Designing a small helical binder for a Nitrospirota lipoprotein

The chemical problem at this site is how to cover a surface that is both greasy and polar. The target, an outer membrane lipoprotein from Nitrospirota, presents helices rich in tyrosine, with scattered charges and an adjoining proline-containing loop. A binder has to bury rings and aliphatic carbon without stranding the hydroxyls and backbone groups among them. All structures and binding effects described here are computed, not measured.

The target sequence is: MEMKKSTWRKGVILSILALLLTSPLMAEENPYDKAVRAYMKKDFRTAVKYLKEYVAQKPDAQAYYLLGYALYKQKRHAESAKYFEEAYILDPNISPVITK

The starting binder, an 81-residue minibinder, is: QSNEIKIFSLEELEKATDKALELYTMFIVLGKDDSESQKEFASILKSIVLTSEKSDDEEAKKYLKEQEPHLKGLFKAYDNQ

Modelled complex:
């Protein structure tokens, strides 16, 4: 009777499934990725929501820049200027690099 | 859709600024670029600089000064070419 071998495989599979079911990473997409998808659909209100959630976890110059642009598209210019300035403070060299 | 370098009117400047910010976002923040978009971006930046330096239109110059917070990174990109 080969119960020991079958029991090991089932134990590993159940452990992986439990890890996947309890892992925050498996259950939820990164707020930045959600914001980019909303931005690509021109849903700038939703993009702002997720970007604000993202930068609350950590400052990020590219996220601040995208946040500023999403606000700019909504004509919320004072807020937009604030977040563009935050991006510049975090990375004074935030600019496109055109190579080739 | 011209890659011509010229002095922008205020209306052209408003449209060009919006387009430049869009293209910058595509290149740097979203990692999306292509050769034609890079040429368009460079043409817009050169025309904005030319406008800021040579335009007699005080409203266009005032607009550019007011838009500085939105344009800081773009002007640095021009300076690095």
């Amino acid at each position: 009777m080969e119960m020991k071998k079958s029991t090991w495989r089932k134990g590993v599979i159940l452990s992986i499934l439990a890890l996947l079911l309890t892992s925050p990473l498996m259950a939820e997409e990164n707020p930045y990725d959600k914001a980019v998808r909303a931005y690509m659909k021109k849903d700038f209100r939703t993009a702002v929501k997720y970007l604000k959630e993202y930068v609350a976890q950590k400052p990020d110059a590219q996220a601040y820049y995208l946040l500023g642009y999403a606000l700019y598209k909504q004509k919320r210019h004072a807020e937009s200027a604030k977040y563009f300035e935050e991006a510049y403070i975090l990375d004074p060299n935030i600019s496109p690099v055109i190579t080739k | 859709q011209s890659n011509e370098i010229k002095i922008f009117s205020l209306e052209e400047l408003e449209k060009a600024t919006d387009k430049a910010l869009e293209l910058y976002t595509m290149f740097i923040v979203l990692g999306k670029d292509d050769s034609e978009s890079q040429k368009e971006f460079a043409s817009i930046l050169k025309s904005i600089v030319l406008t800021s330096e040579k335009s007699d239109d005080e409203e266009a110059k005032k607009y550019l000064k007011e838009q500085e917070p939105h344009l800081k990174g773009l002007f640095k990109a021009y300076d690095n070419q």

The binder's first helix lies across target Y39, Y65, Y69 and Y72 and reaches the loop around P96, while its third helix meets target S80, F84 and Y88. Each substitution is made in the binder and compared with the working design, the best one so far.

With K32E, the binder is predicted to grip about as tightly as the starting design. This loop lysine only grazes target M40, and the glutamate finds no steady partner, so the charge reversal probably falls outside the interface proper. It is not kept.

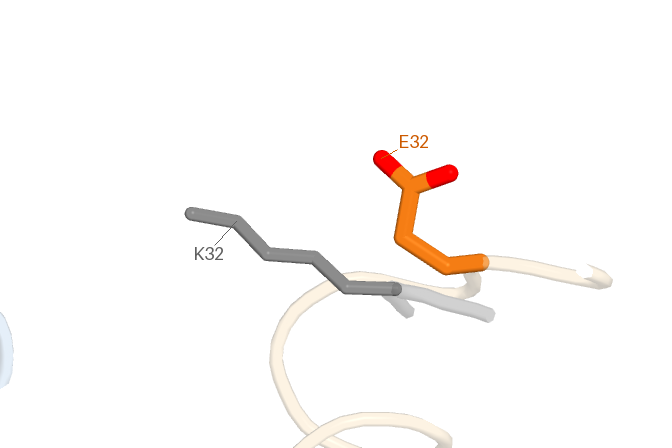
K32E, with the old binder laid onto the new pose, the old side chain gray and the new one orange; target residues, blue in these close-ups, are too distant to appear. Throughout, dashed lines are the polar contacts of just the one model drawn; the text follows the consensus of the predictions, so the two can differ.

I28L matches the working design in predicted binding. The side chain, in the first helix, moves from target S95 and P96 to Q62 and I94, while its backbone hydrogen bond to Q62 survives. Either isomer seems to serve, and isoleucine stays.

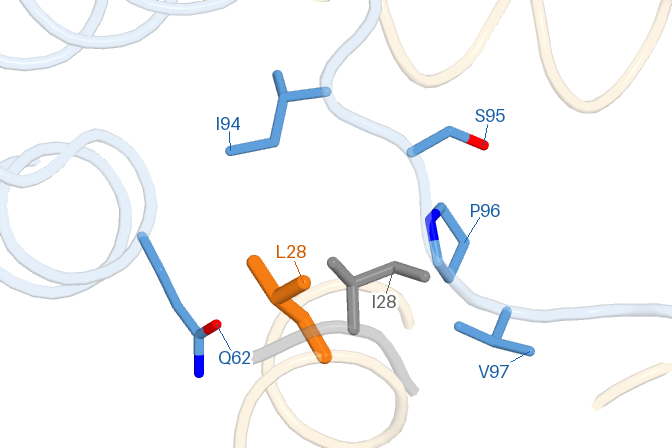
I28L beside target Q62, I94, S95, P96 and V97.

Against the working design, Q81F ties on predicted affinity. The binder's terminal glutamine brushes target I98, and phenylalanine settles against nothing. A hydrophobic ring presumably gains little without a surface to cover, so it is dropped.

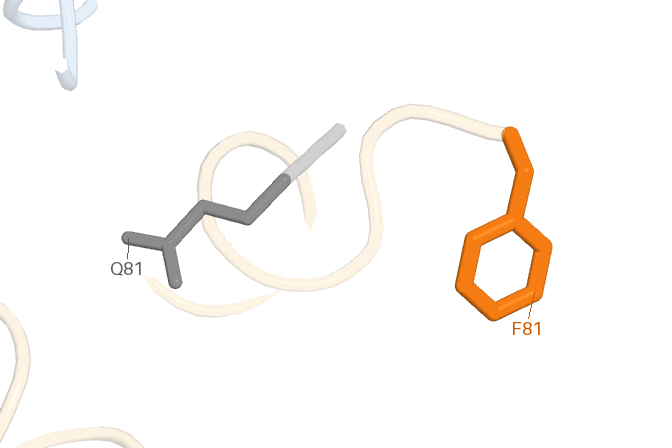
Q81F, with the old binder laid onto the new pose and no target residue near enough to draw.

For K76R, the prediction is better binding. The lysine in the third helix scarcely reaches target P92, whereas arginine packs against Y88, plausibly because its flat guanidinium group suits an aromatic face. Other contacts shift too: binder F27 gains target P96, and binder Y24 loses a hydrogen bond to the S95 backbone. K76R joins the working design.

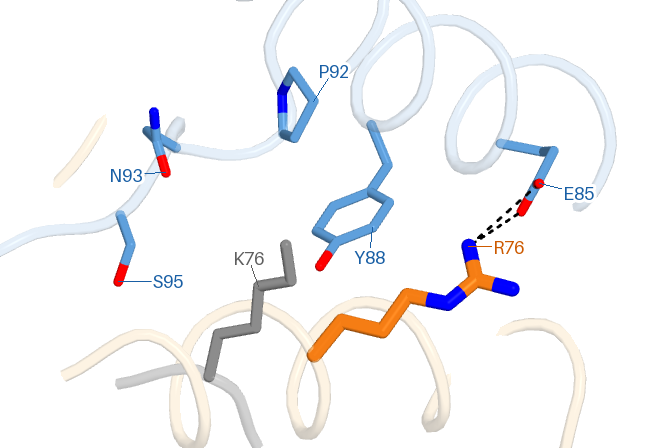
K76R near target E85, Y88, P92, N93 and S95.

H70M sends predicted binding sharply downward and is discarded. The histidine, also in the third helix, sits among target Y72, H77, S80, A81 and F84 and hydrogen-bonds to the H77 backbone. Methionine yields no reliable pose, so we can only infer that this niche needs a polar group as well as bulk.

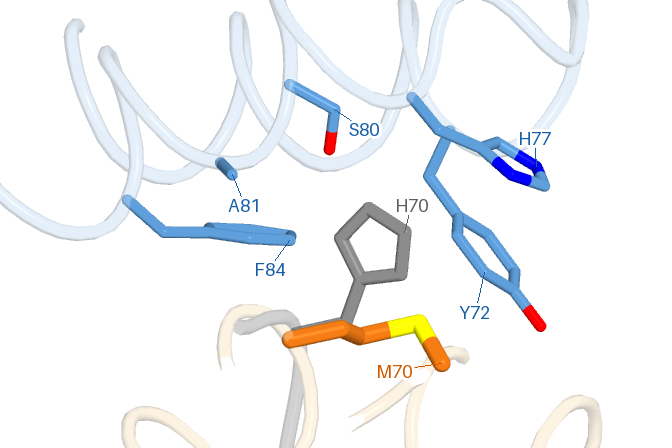
H70M laid onto the earlier design's pose, among target Y72, H77, S80, A81 and F84.

Once F27K is made, the binder is expected to hold more loosely. The phenylalanine in the first helix rests on target P96, a favorable pairing of rings, and lysine keeps no steady contact. New contacts elsewhere with target Y65 apparently do not compensate.

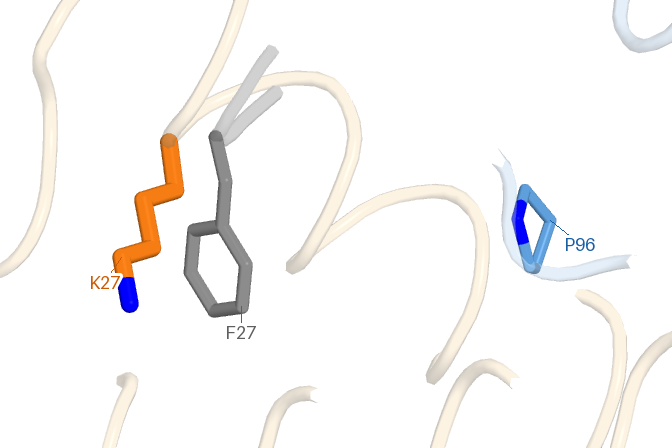
F27K beside target P96.

F27I underperforms the working design in the prediction. Isoleucine is hydrophobic, yet it too loses target P96, and binder I28 gives up its backbone hydrogen bond to target Q62. Reach and shape seem to matter more here than greasiness, and F27 remains.

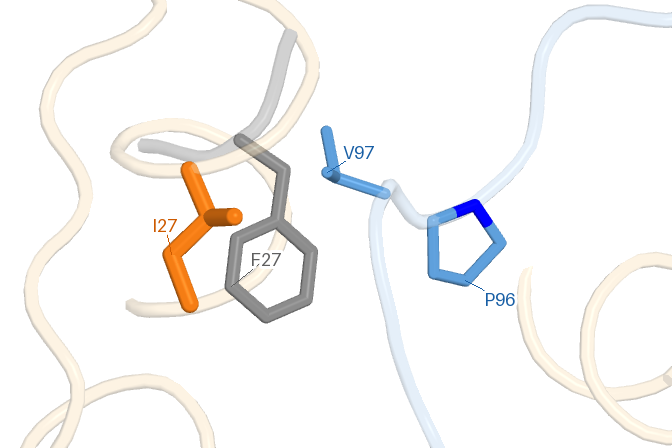
F27I beside target P96 and V97.

The L21W variant loses heavily on predicted affinity and is set aside. Leucine, midway along the first helix, fits against target Y69, Y72 and F84. No trustworthy pose emerges with tryptophan, whose indole is probably too large for the space between those rings.

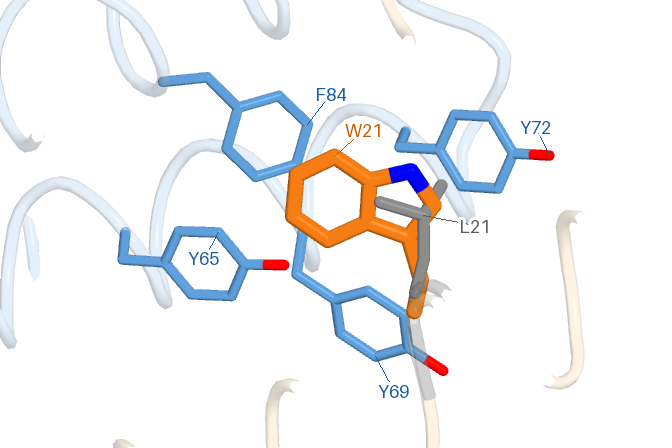
L21W laid onto the earlier design's pose, with target Y65, Y69, Y72 and F84.

Y24M likely means better binding. Methionine preserves the tyrosine's packing on target Y65, S95 and P96, though it gives up a hydrogen bond to the I94 backbone. Binder I28 now reaches target Y65, and binder D18 gains contacts with target Y69 and Y72. A slimmer, more flexible side chain may let the whole first helix seat better. Y24M is carried forward.

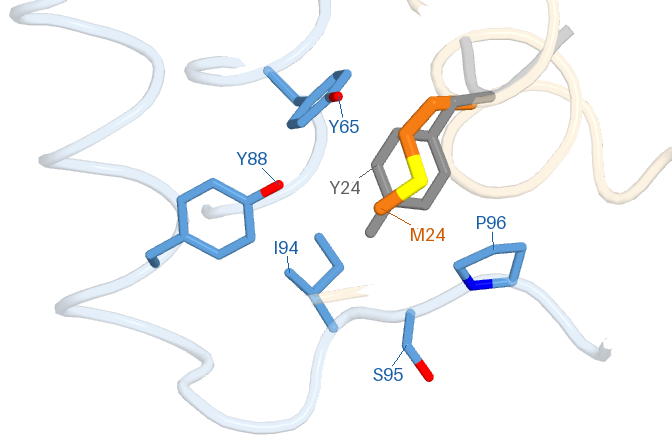
Y24M among target Y65, Y88, I94, S95 and P96.

With V29R, the computed direction is steeply down. Valine, near the end of the first helix, packs on target L66, and the arginine variant has no convincing pose. A long, charged side chain probably cannot be accommodated on this hydrophobic patch, so valine stays.

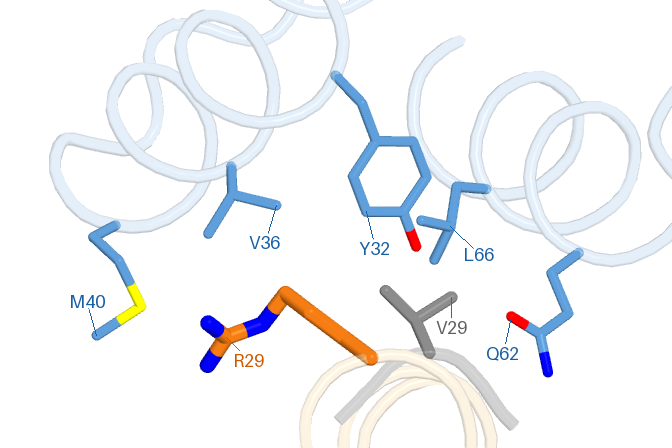
V29R with target Y32, V36, M40, Q62 and L66.

After R76F, the modelled grip is looser than the working design's. Phenylalanine keeps target Y88 and adds P92 and N93, so its own contacts do not explain the loss. Binder H70 does lose a hydrogen bond to target S80, which may contribute. Arginine is retained.

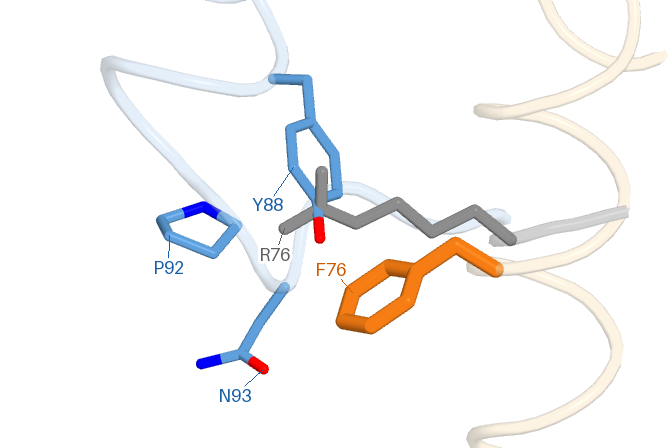
R76F against target Y88, P92 and N93.

H70E is predicted to outperform the working design by a wide margin. Glutamate lets go of target Y72 but keeps the packing on H77, S80, A81 and F84. It hydrogen-bonds to S80, as histidine did, and now to the side chain of H77 instead of its backbone. A carboxylate seems well matched to these donors, which methionine could not have satisfied. Binder D18 also shifts its hydrogen bond from target Y69 to Y72. H70E enters the working design.

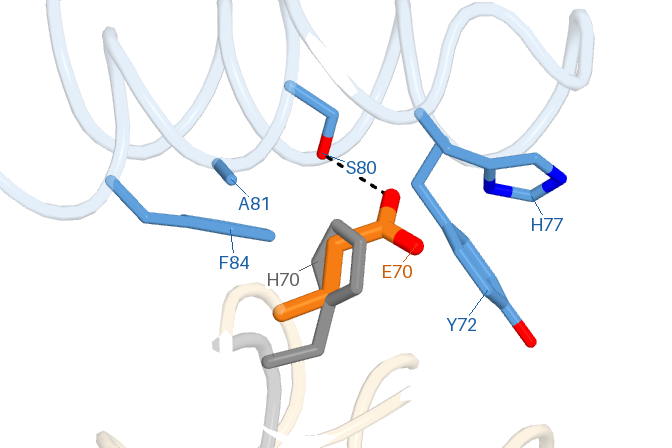
H70E among target Y72, H77, S80, A81 and F84.

On predicted affinity, L21E loses badly and is not kept. The leucine lies against target Y69 and Y72, and glutamate gives no dependable pose, perhaps because burying a charge there is costly. Together with tryptophan, this suggests that the position is particular about both size and polarity.

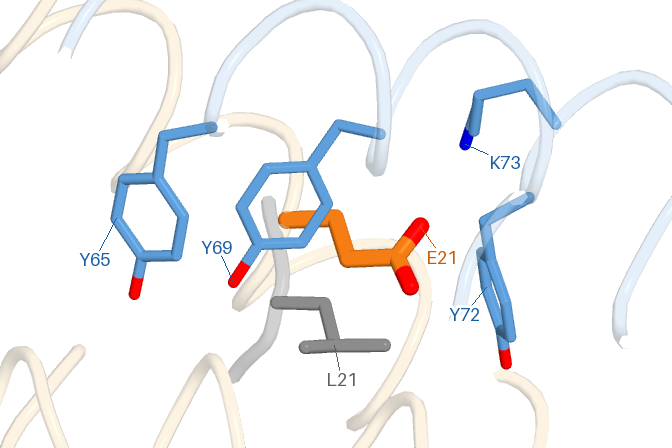
L21E with target Y65, Y69, Y72 and K73.

The forecast for E22I is much worse binding. This glutamate in the first helix hardly touches target Y69, yet the isoleucine variant cannot be placed with confidence. The contacts offer no explanation, though a beta-branched residue may sit poorly in the helix. It is dropped.

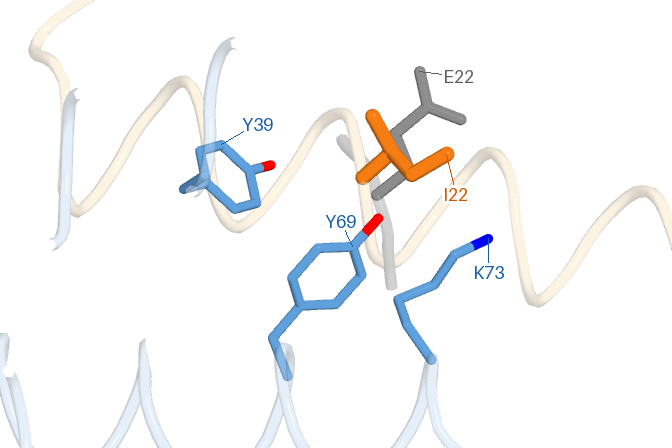
E22I near target Y39, Y69 and K73.

F27R moves predicted binding neither up nor down. Arginine keeps the packing on target P96 and adds a hydrogen bond to the V97 backbone. Its planar head may stand in for the ring as lysine and isoleucine did not, although those were tried in an earlier working design. With no clear gain, phenylalanine stays.

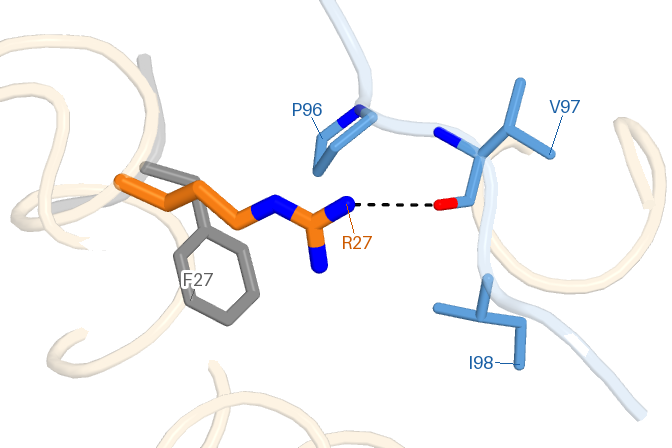
F27R beside target P96, V97 and I98.

With E22M, the binder should, by prediction, hold about as tightly as before. Methionine packs on target Y69, which glutamate only skims. The tie suggests that the charge is dispensable and that an unbranched, helix-friendly residue is enough. The working design keeps E22.

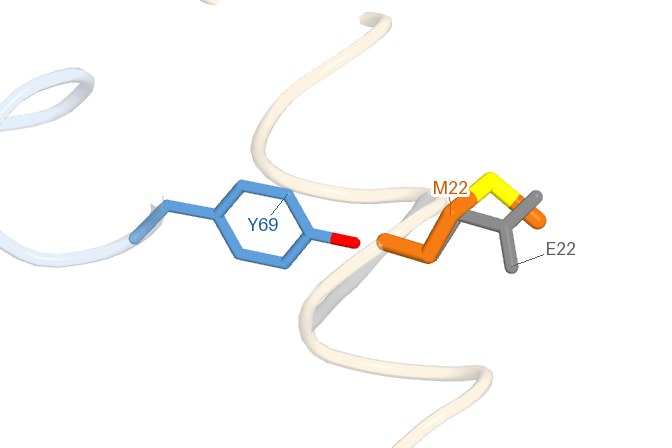
E22M beside target Y69.

E22P falls far short of the working design in computed binding and is discarded. Proline also packs on target Y69, so lost contact is not the evident cause. It lacks the amide hydrogen a helix needs, and with isoleucine and methionine it points to backbone geometry as the likely constraint.

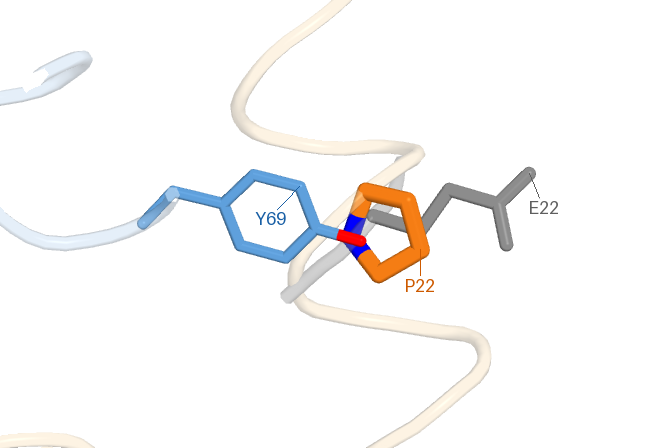
E22P beside target Y69.

The E70D variant draws level on predicted affinity. The shorter aspartate still hydrogen-bonds to target H77 and S80, adds a bond to the A81 backbone, and packs on Y72 and F84, while binder K72 loses its salt bridge to target E85. The carboxylate appears to matter more than the chain length. Glutamate is retained.

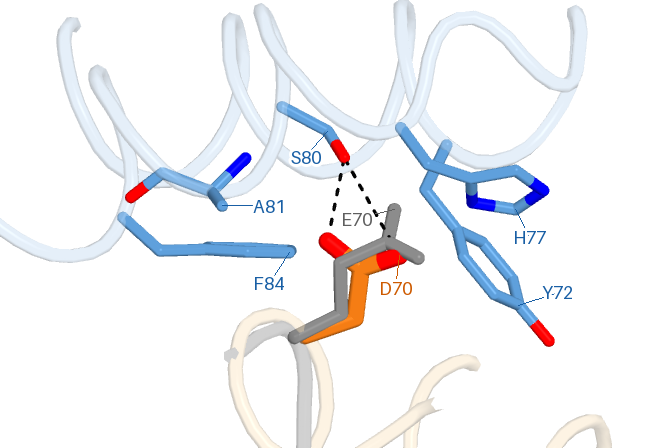
E70D among target Y72, H77, S80, A81 and F84.

For Y78F, the model suggests no real change in binding. The tyrosine in the third helix rests on target K100, and phenylalanine has no lasting contact. That peripheral interaction seems to be worth little, and the substitution is not taken up.

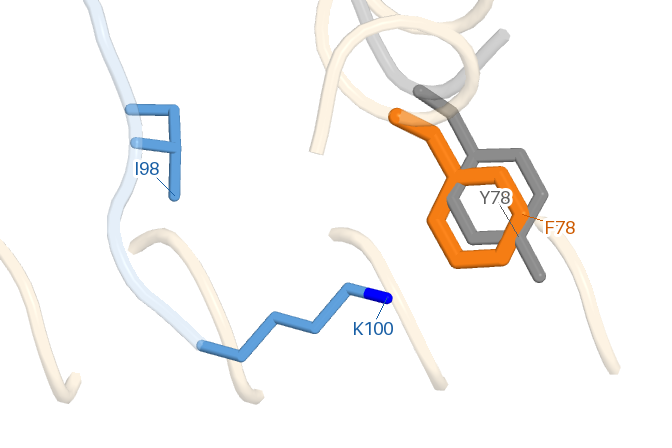
Y78F near target I98 and K100.

The best design overall carries K76R, Y24M and H70E. It has a confidently modelled interface and is predicted to bind far better than the start.

Its sequence is: QSNEIKIFSLEELEKATDKALELMTMFIVLGKDDSESQKEFASILKSIVLTSEKSDDEEAKKYLKEQEPELKGLFRAYDNQ

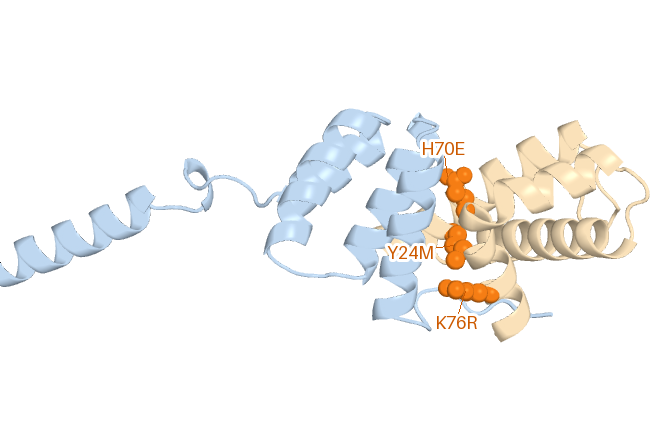
The final complex, with the target pale blue, the binder pale orange and the side chains that differ from the start as orange spheres.

The predictions favor a binder whose first helix lays moderately sized nonpolar side chains on the target's tyrosine-rich face: leucine at binder 21 against target Y69 and Y72, methionine at 24 against Y65 and P96, isoleucine or leucine at 28 near I94, and valine at 29 on L66. Binder 27 does best with a flat group, phenylalanine or arginine, over target P96. On the third helix, they favor a carboxylate at binder 70 for target H77 and S80, the largest modelled gain, and arginine at 76 against target Y88. Salt bridges from binder D18 to target K73 and binder K72 to target E85 flank this core, though neither residue was varied.

The predictions argue against great bulk or an acid at binder 21, arginine at 29, methionine at 70, phenylalanine at 76, lysine or isoleucine at 27, and proline or isoleucine at 22. The substitutions tried at peripheral positions 32, 78 and 81 make little computed difference.